The target is a bacterial DUF6504 domain-containing protein, possibly a single domain of it.

Target sequence: MTFETIDEPIEVITYFDKKQMKPIRFRWRDRAYRVAAINGIWYDIKGRNREYHFHVATRESGSFELIYDSGDFVWKLGRVCLDD

Starting nanobody, numbered sequentially along the chain: QVQLQESGGGLVQAGGSLRLSCAASGSIANANNMGWYRQAPGKEREFVATIFRDGGPFYADSVKGRFTISRDNAKNTVYLQMNSLKPEDTAVYYCAVNLRSDDDPFNFDFYWGQGTQVTVSS

Folding the sequences together gives this model.
Amino acid sequence: MTFETIDEPIEVITYFDKKQMKPIRFRWRDRAYRVAAINGIWYDIKGRNREYHFHVATRESGSFELIYDSGDFVWKLGRVCLDD
Amino acid sequence: QVQLQESGGGLVQAGGSLRLSCAASGSIANANNMGWYRQAPGKEREFVATIFRDGGPFYADSVKGRFTISRDNAKNTVYLQMNSLKPEDTAVYYCAVNLRSDDDPFNFDFYWGQGTQVTVSS
Repeated sequence: MTFETIDEPIEVITYFDKKQMKPIRFRWRDRAYRVAAINGIWYDIKGRNREYHFHVATRESGSFELIYDSGDFVWKLGRVCLDD
Repeated sequence: QVQLQESGGGLVQAGGSLRLSCAASGSIANANNMGWYRQAPGKEREFVATIFRDGGPFYADSVKGRFTISRDNAKNTVYLQMNSLKPEDTAVYYCAVNLRSDDDPFNFDFYWGQGTQVTVSS
């Protein structure tokens, strides 16, 4: 299993319920990915903002770290492992 | 339901080491990540480290290279080895576990320990 750091902005369809925020689909380099499971969540505090990290598995294979910054309302792709 | 108990905290001089343990009293078979957070007086709880069942660890920048997280699934335990401790590492350290719901892969429950005090003096 090999993780690579990508650190690129991405577009994410995000679902908000009363309990938690959930990424459900994202686009990276013109390819769409469907989140199949959220395998881990952690957050860090950056000043007034929280940076939420979602480690996800996708239906298109691979593991992705999706990162949401609550201060500027953007998502980025962090680390990626394409080896199933 | 999982209950978490931290141990291993204490008073140590700057440059010293401590090893924290977090024992779970319920099944953690569904836990995908276990981790540590810390909270200093007057500050918000901040991330320290997390480790996945089948993935490498992730660390906050402030502890990378000094702290090592590990887990022993057979003992339902996660560890944090803290080396080269600094006064700014002084905080209550909390263990956290994310359990995935059996029926919905998008739902998680966070379980938190009671915390263990780490104090680093100069």

All structures and binding effects described here come from prediction, and none has been measured.

## Round 1: Asn32His

The starting nanobody is the initial template. Its CDR1 residue Asn32, which rests against the target's Asn39, becomes histidine. The substitution is predicted to be neutral. His32 keeps the same partner, so the ring appears to add nothing useful.

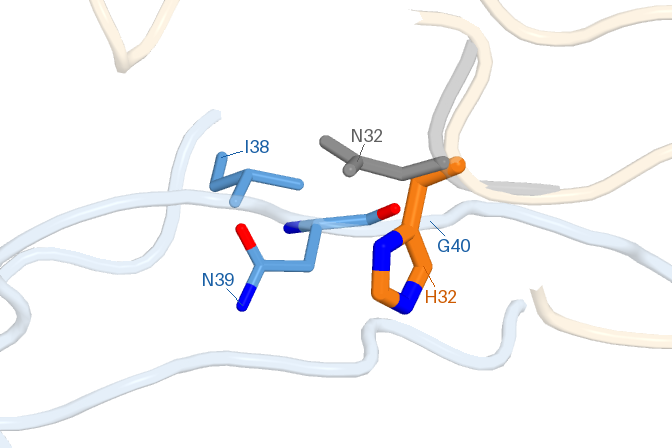
Asn32His near target Ile38, Asn39 and Gly40, with the old side chain gray, the new one orange and target residues blue. Only one of the repeated predictions is pictured each time, with dashes for its possible hydrogen bonds; the text goes by what most predictions agree on, which may be fewer bonds.

## Round 2: Ala29Ser and Phe108Tyr

Ala29 in CDR1 has no stable target contact, whereas Phe108 in CDR3 packs against the target's Ile38, Asn39 and Ile41 and makes a backbone hydrogen bond to Gln20. Changing them to serine and tyrosine is predicted to boost binding, and the pair enters the template.

Ser29 still lacks a partner. Tyr108 retains the backbone bond, lies against target Gln20, Lys22, Ile38, Ile41 and Phe54, and hydrogen-bonds to the Met21 backbone. A hydroxyl that anchors the ring is a plausible explanation, although neither substitution is tested alone.

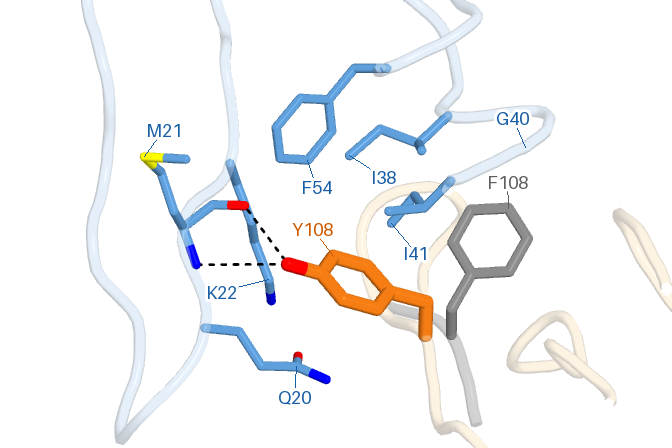
Phe108Tyr among target Gln20, Met21, Lys22, Ile38, Ile41 and Phe54.

## Round 3: Asn32Asp and Phe110Ile

Asn32, beside target Asn39, becomes aspartate, and CDR3 Phe110, which lies on target Ile41, becomes isoleucine. The variant is inferior by the score. Both residues keep their partners, but the binder's Asn33 loses target Gly40 and its Tyr108 loses Lys22. The added charge or the missing ring could be responsible.

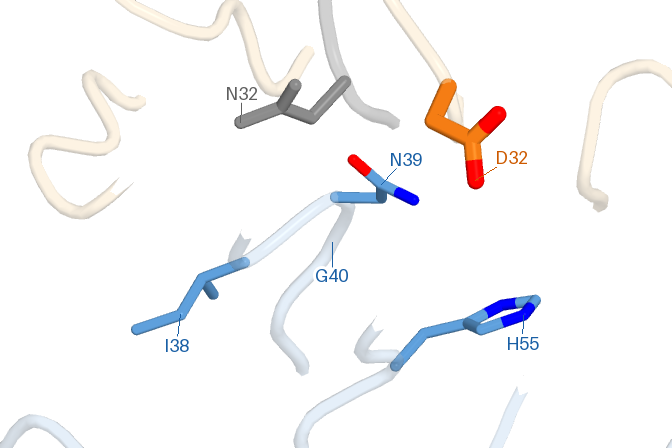
Asn32Asp with target Ile38, Asn39, Gly40 and His55.

## Round 4: Thr50Val

Thr50 in CDR2 packs against target Trp42, and valine replaces its hydroxyl with a methyl group. This is predicted to diminish binding. Val50 still meets Trp42, yet contacts elsewhere lapse, including the hydrogen bond from binder Arg100 to target Asn39. The hydroxyl may help position the binding loops.

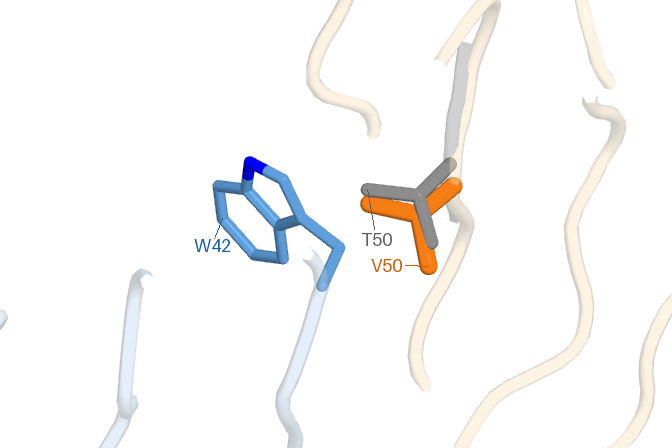
Thr50Val beside target Trp42.

## Round 5: Asn32Thr

Threonine takes the place of Asn32, the neighbor of target Asn39. The score rates the variant level with the template, which is retained. Thr32 adds a hydrogen bond to the Asn39 backbone, but lost contacts at binder Asn33 and Phe52 may offset it.

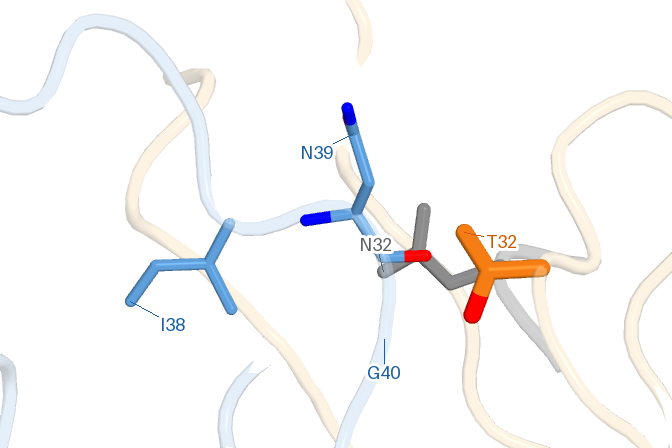
Asn32Thr with target Ile38, Asn39 and Gly40.

## Round 6: Asn98Lys

Asn98 in CDR3 only grazes target Gly40 and Ile41. Lysine here is predicted to be deleterious. It merely brushes Ile38, Asn39 and Gly40, while binder Arg100 loses its bond to Asn39 and framework Tyr37 and Phe47 lose target Tyr43 and Asp44. A long, charged side chain with no acidic partner probably fits poorly here.

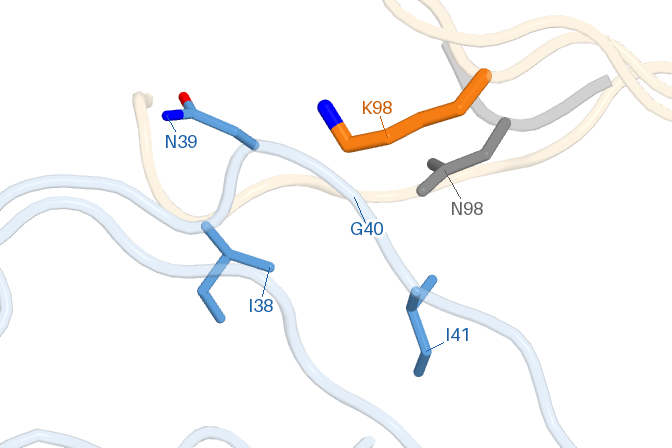
Asn98Lys alongside target Ile38 through Ile41.

## Round 7: Asn33Phe and Asn98Leu

Asn33 in CDR1 sits on target Gly40 and hydrogen-bonds to the Ile41 backbone, and Asn98 lightly touches the same residues. Making both hydrophobic is predicted to diminish binding. Phe33 and Leu98 each pack on Gly40, but the hydrogen bond disappears, as do the framework contacts with Tyr43 and Asp44. The target strand may need a polar partner, though the substitutions cannot be judged separately.

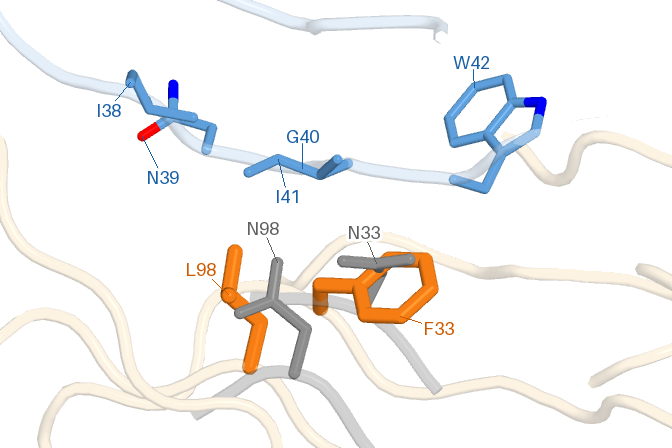
Asn33Phe and Asn98Leu facing target Ile38 through Trp42.

## Round 8: Phe52Ile

Phe52 in CDR2 spans target Asn39, Gly40, Trp42 and His55. Isoleucine in its place is predicted to be neutral and is not adopted. Ile52 reaches only Trp42 and His55, which suggests that the ring's wider coverage is dispensable.

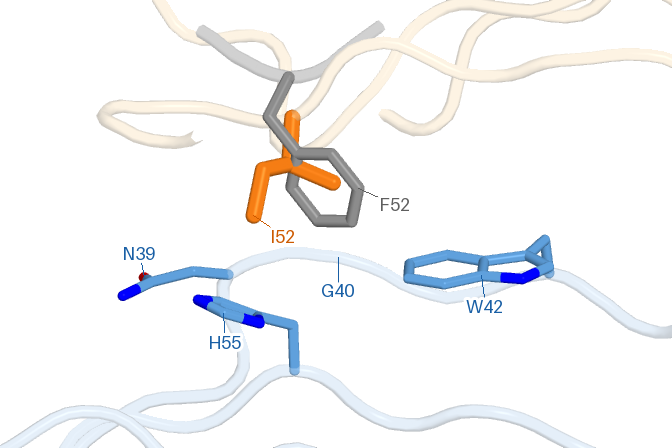
Phe52Ile with target Asn39, Gly40, Trp42 and His55.

## Round 9: Phe52Glu

The same phenylalanine, covering target Asn39, Gly40, Trp42 and His55, now becomes glutamate. By the score, the result is inferior. Glu52 touches Asn39 and hydrogen-bonds to His55 but gives up Trp42. The new bond probably cannot repay the cost of placing a carboxylate where a nonpolar group sat.

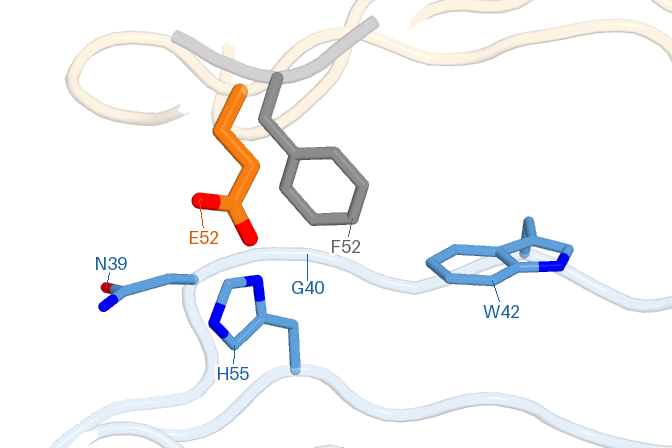
Phe52Glu with target Asn39, Gly40, Trp42 and His55.

## Round 10: Tyr108Glu

Tyr108 nestles among target Gln20, Lys22, Ile38, Ile41 and Phe54, with hydrogen bonds to Gln20 and Met21. Glutamate is predicted to be strongly deleterious. The complex cannot be modelled reliably, so its contacts are unknown. A largely hydrophobic site presumably needs the ring, despite the nearby lysine.

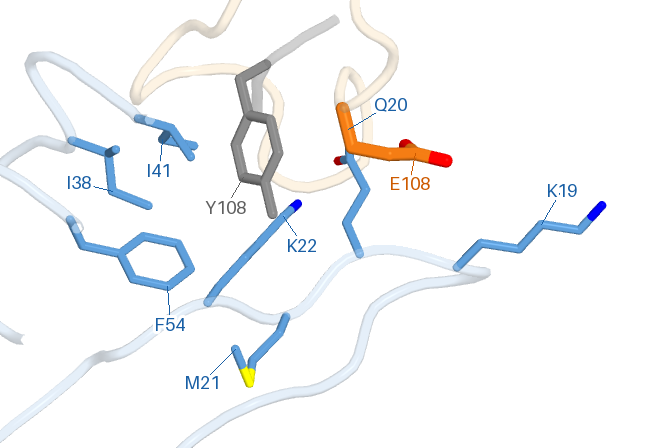
Tyr108Glu laid onto the earlier design's pose, near target Lys19 through Lys22, Ile38, Ile41 and Phe54.

## Round 11: Asn33Thr and Phe58Lys

Threonine replaces Asn33, the partner of target Gly40 and the Ile41 backbone, and lysine replaces CDR2 Phe58, which lies against target His55 and Arg79. Together they are predicted to diminish binding. Thr33 preserves the backbone bond and packs on Ile41 and Trp42. Lys58 forms a salt bridge with target Glu65 but also approaches Arg79, so repulsion is one possible cause.

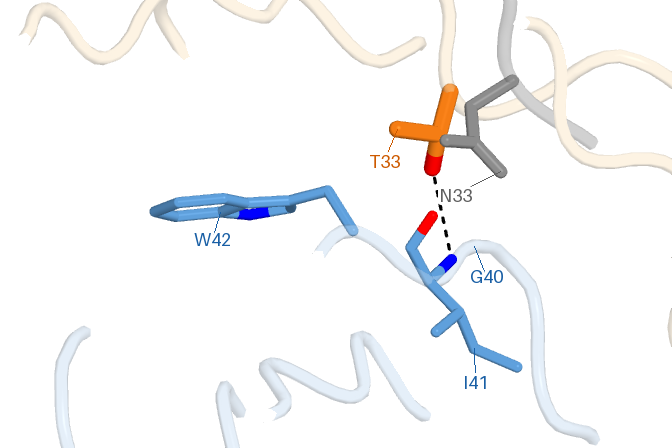
Asn33Thr with target Gly40, Ile41 and Trp42.

## Round 12: Phe52Val

Valine is substituted for Phe52, whose ring contacts target Asn39, Gly40, Trp42 and His55. This is predicted to be beneficial, and Val52 joins the template.

It touches Trp42 and His55, as isoleucine did, but its neighbors gain contacts: binder Arg53 with target Asn39, the Pro57 backbone with Arg79, and Phe58 with Glu65. The smaller nonpolar side chain may let CDR2 settle closer to the target.

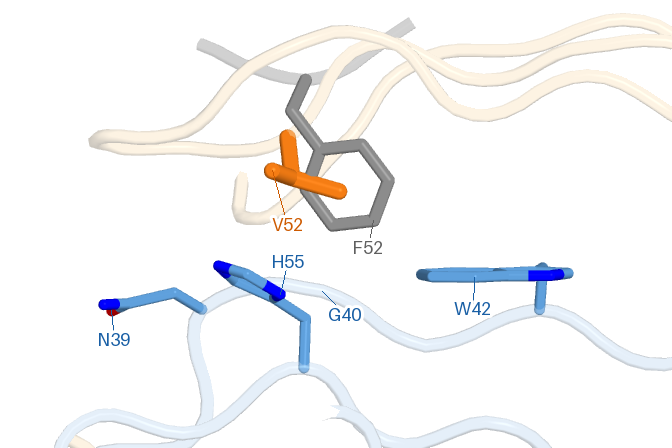
Phe52Val with target Asn39, Gly40, Trp42 and His55.

## Round 13: Phe58Tyr

Phe58, now packed against target Trp42, His55, Glu65 and Arg79, becomes tyrosine. The variant is superior by the score and becomes the template. Tyr58 keeps all these partners and adds a hydrogen bond to His55, likely helping because the polar contact costs no aromatic packing.

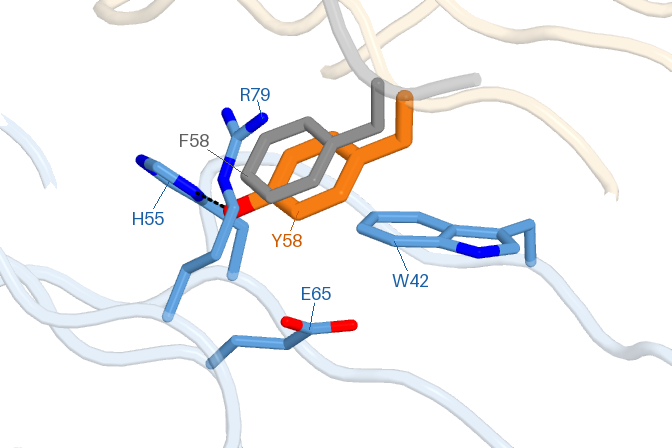
Phe58Tyr among target Trp42, His55, Glu65 and Arg79.

## Round 14: Arg100Tyr

Arg100 in CDR3 hydrogen-bonds to target Asn39 and the Ile38 backbone. Exchanging it for tyrosine is predicted to be deleterious. Tyr100 finds no lasting partner, and binder Arg53 and Asp54 also release Asn39. Arginine's flexible reach and hydrogen-bond donors appear to support a network that the ring cannot.

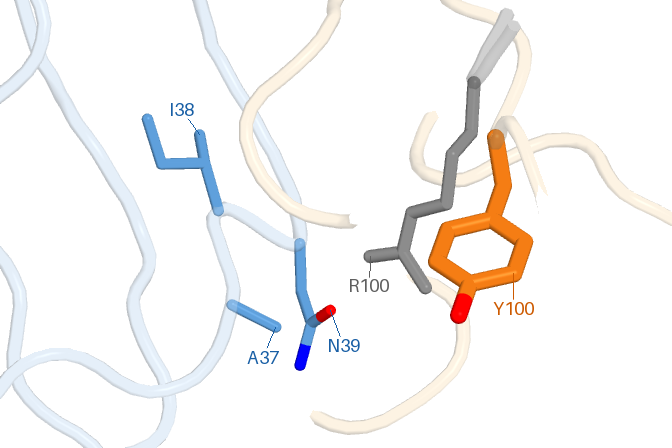
Arg100Tyr near target Ala37, Ile38 and Asn39.

## Round 15: Asn33Lys and Pro57Leu

Asn33, which contacts target Gly40 and the Ile41 backbone, becomes lysine. Pro57 in CDR2, whose backbone hydrogen-bonds to target Arg79, becomes leucine. The pair is predicted to diminish binding sharply. Lys33 packs on Asn39 and Gly40 without bonding to Ile41, and Leu57 makes no persistent contact. Losing hydrogen bonds in both loops may explain the drop, but each substitution's share is unknown.

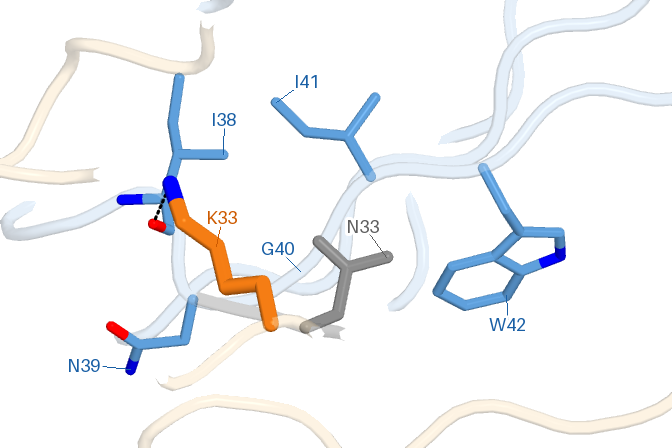
Asn33Lys alongside target Ile38 through Trp42.

## Round 16: Asn32Leu

Asn32, still against target Asn39, is replaced by leucine. The predicted effect is neutral, leaving the template unchanged. Leu32 maintains the contact. Binder Asp102 gains a salt bridge to target Lys18 and Asn98 a bond to the Ile41 backbone, while Arg53 and Asp54 lose Asn39, changes that may cancel.

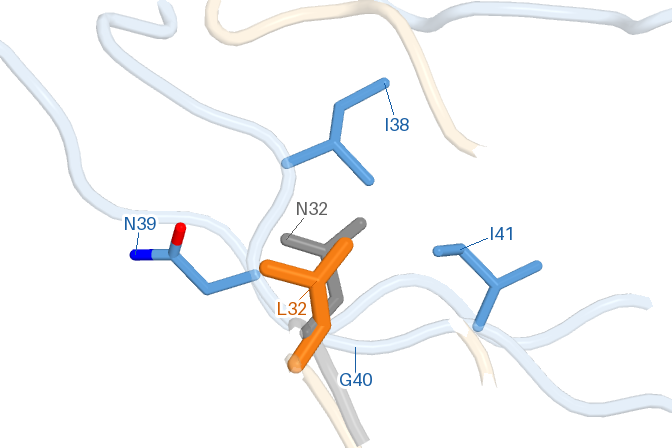
Asn32Leu with target Ile38 through Ile41.

## Round 17: Pro57Thr

Pro57, linked to target Arg79 through its backbone, becomes threonine. The substitution is predicted to boost binding and is carried forward. Thr57 keeps that bond, and binder Asp54 now packs on target His55, but other contacts with Asn39 and Trp42 are lost. The contacts do not clearly explain the gain, though removing proline's constraint may relax the loop.

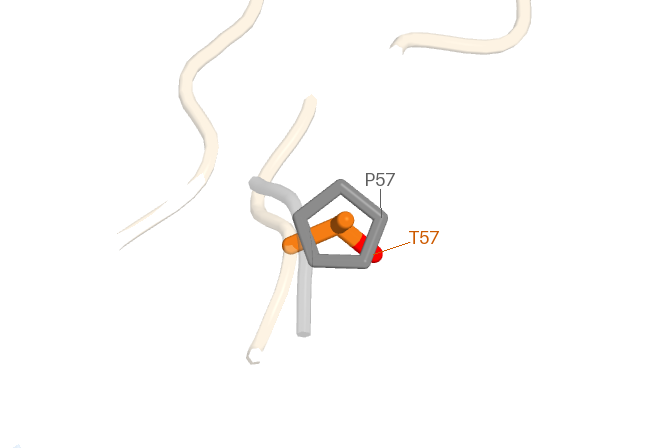
Pro57Thr, with no target residue close enough to be drawn.

## Round 18: Tyr58Arg

Arginine replaces Tyr58, which packs on target Trp42, His55, Glu65 and Arg79 and hydrogen-bonds to His55. The variant is far inferior by the score. Arg58 still touches Trp42 and forms a salt bridge with Glu65, but it abandons His55 and puts positive charge beside Arg79. As with lysine, repulsion and loss of the ring probably outweigh the salt bridge.

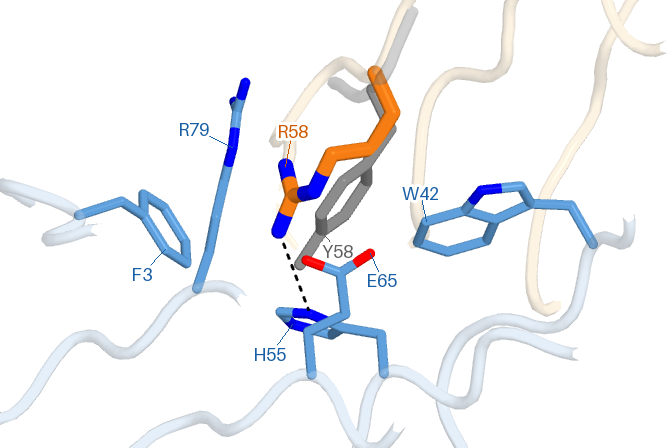
Tyr58Arg with target Phe3, Trp42, His55, Glu65 and Arg79.

## Round 19: Tyr58Val

Tyr58, with its His55 hydrogen bond and its packing on target Trp42, His55, Glu65 and Arg79, is shortened to valine. This is predicted to diminish binding. Val58 reaches only Trp42, suggesting that the site needs a broad ring and that nonpolar character alone is insufficient.

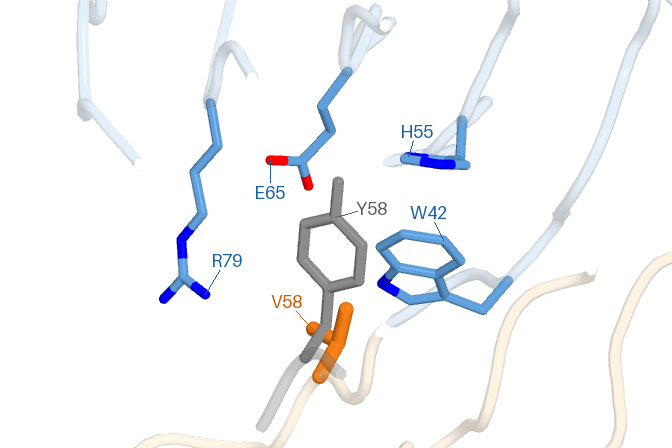
Tyr58Val with target Trp42, His55, Glu65 and Arg79.

## The resulting design and the target's preferences

The best design is the template from round 17, carrying Ala29Ser, Phe52Val, Pro57Thr, Phe58Tyr and Phe108Tyr. It is far superior to the starting nanobody by the score, and its interface is predicted with confidence.

Final sequence: QVQLQESGGGLVQAGGSLRLSCAASGSISNANNMGWYRQAPGKEREFVATIVRDGGTYYADSVKGRFTISRDNAKNTVYLQMNSLKPEDTAVYYCAVNLRSDDDPFNYDFYWGQGTQVTVSS

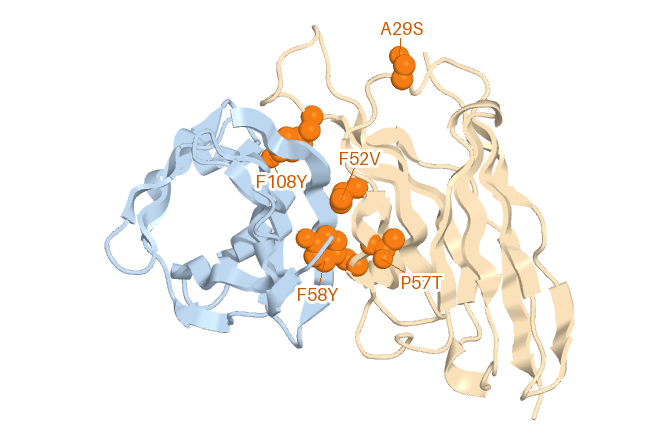
The final complex, with the target pale blue, the binder pale orange and side chains that differ from the start as orange spheres.

The predictions favor an aromatic anchor on each side of the target strand running from Ile38 to Trp42. Binder Tyr108 occupies the site formed by Gln20, Lys22, Ile38, Ile41 and Phe54, and Tyr58 covers Trp42, His55, Glu65 and Arg79, each pairing packing with hydrogen bonding. Along the strand, the favored binder keeps polar residues: Arg100 for Ile38 and Asn39, Asn98 beside Ile41, and Asn33 for the Ile41 backbone, although position 33 is varied only in pairs. In CDR2, the predictions prefer threonine at 50 and 57 and a small nonpolar residue at 52. Position 32 tolerates histidine, threonine or leucine without predicted gain.

The predictions disfavor glutamate at binder positions 52 and 108, lysine at 98, tyrosine at 100, and a short or positively charged side chain at 58, even one that forms a salt bridge with the target's Glu65.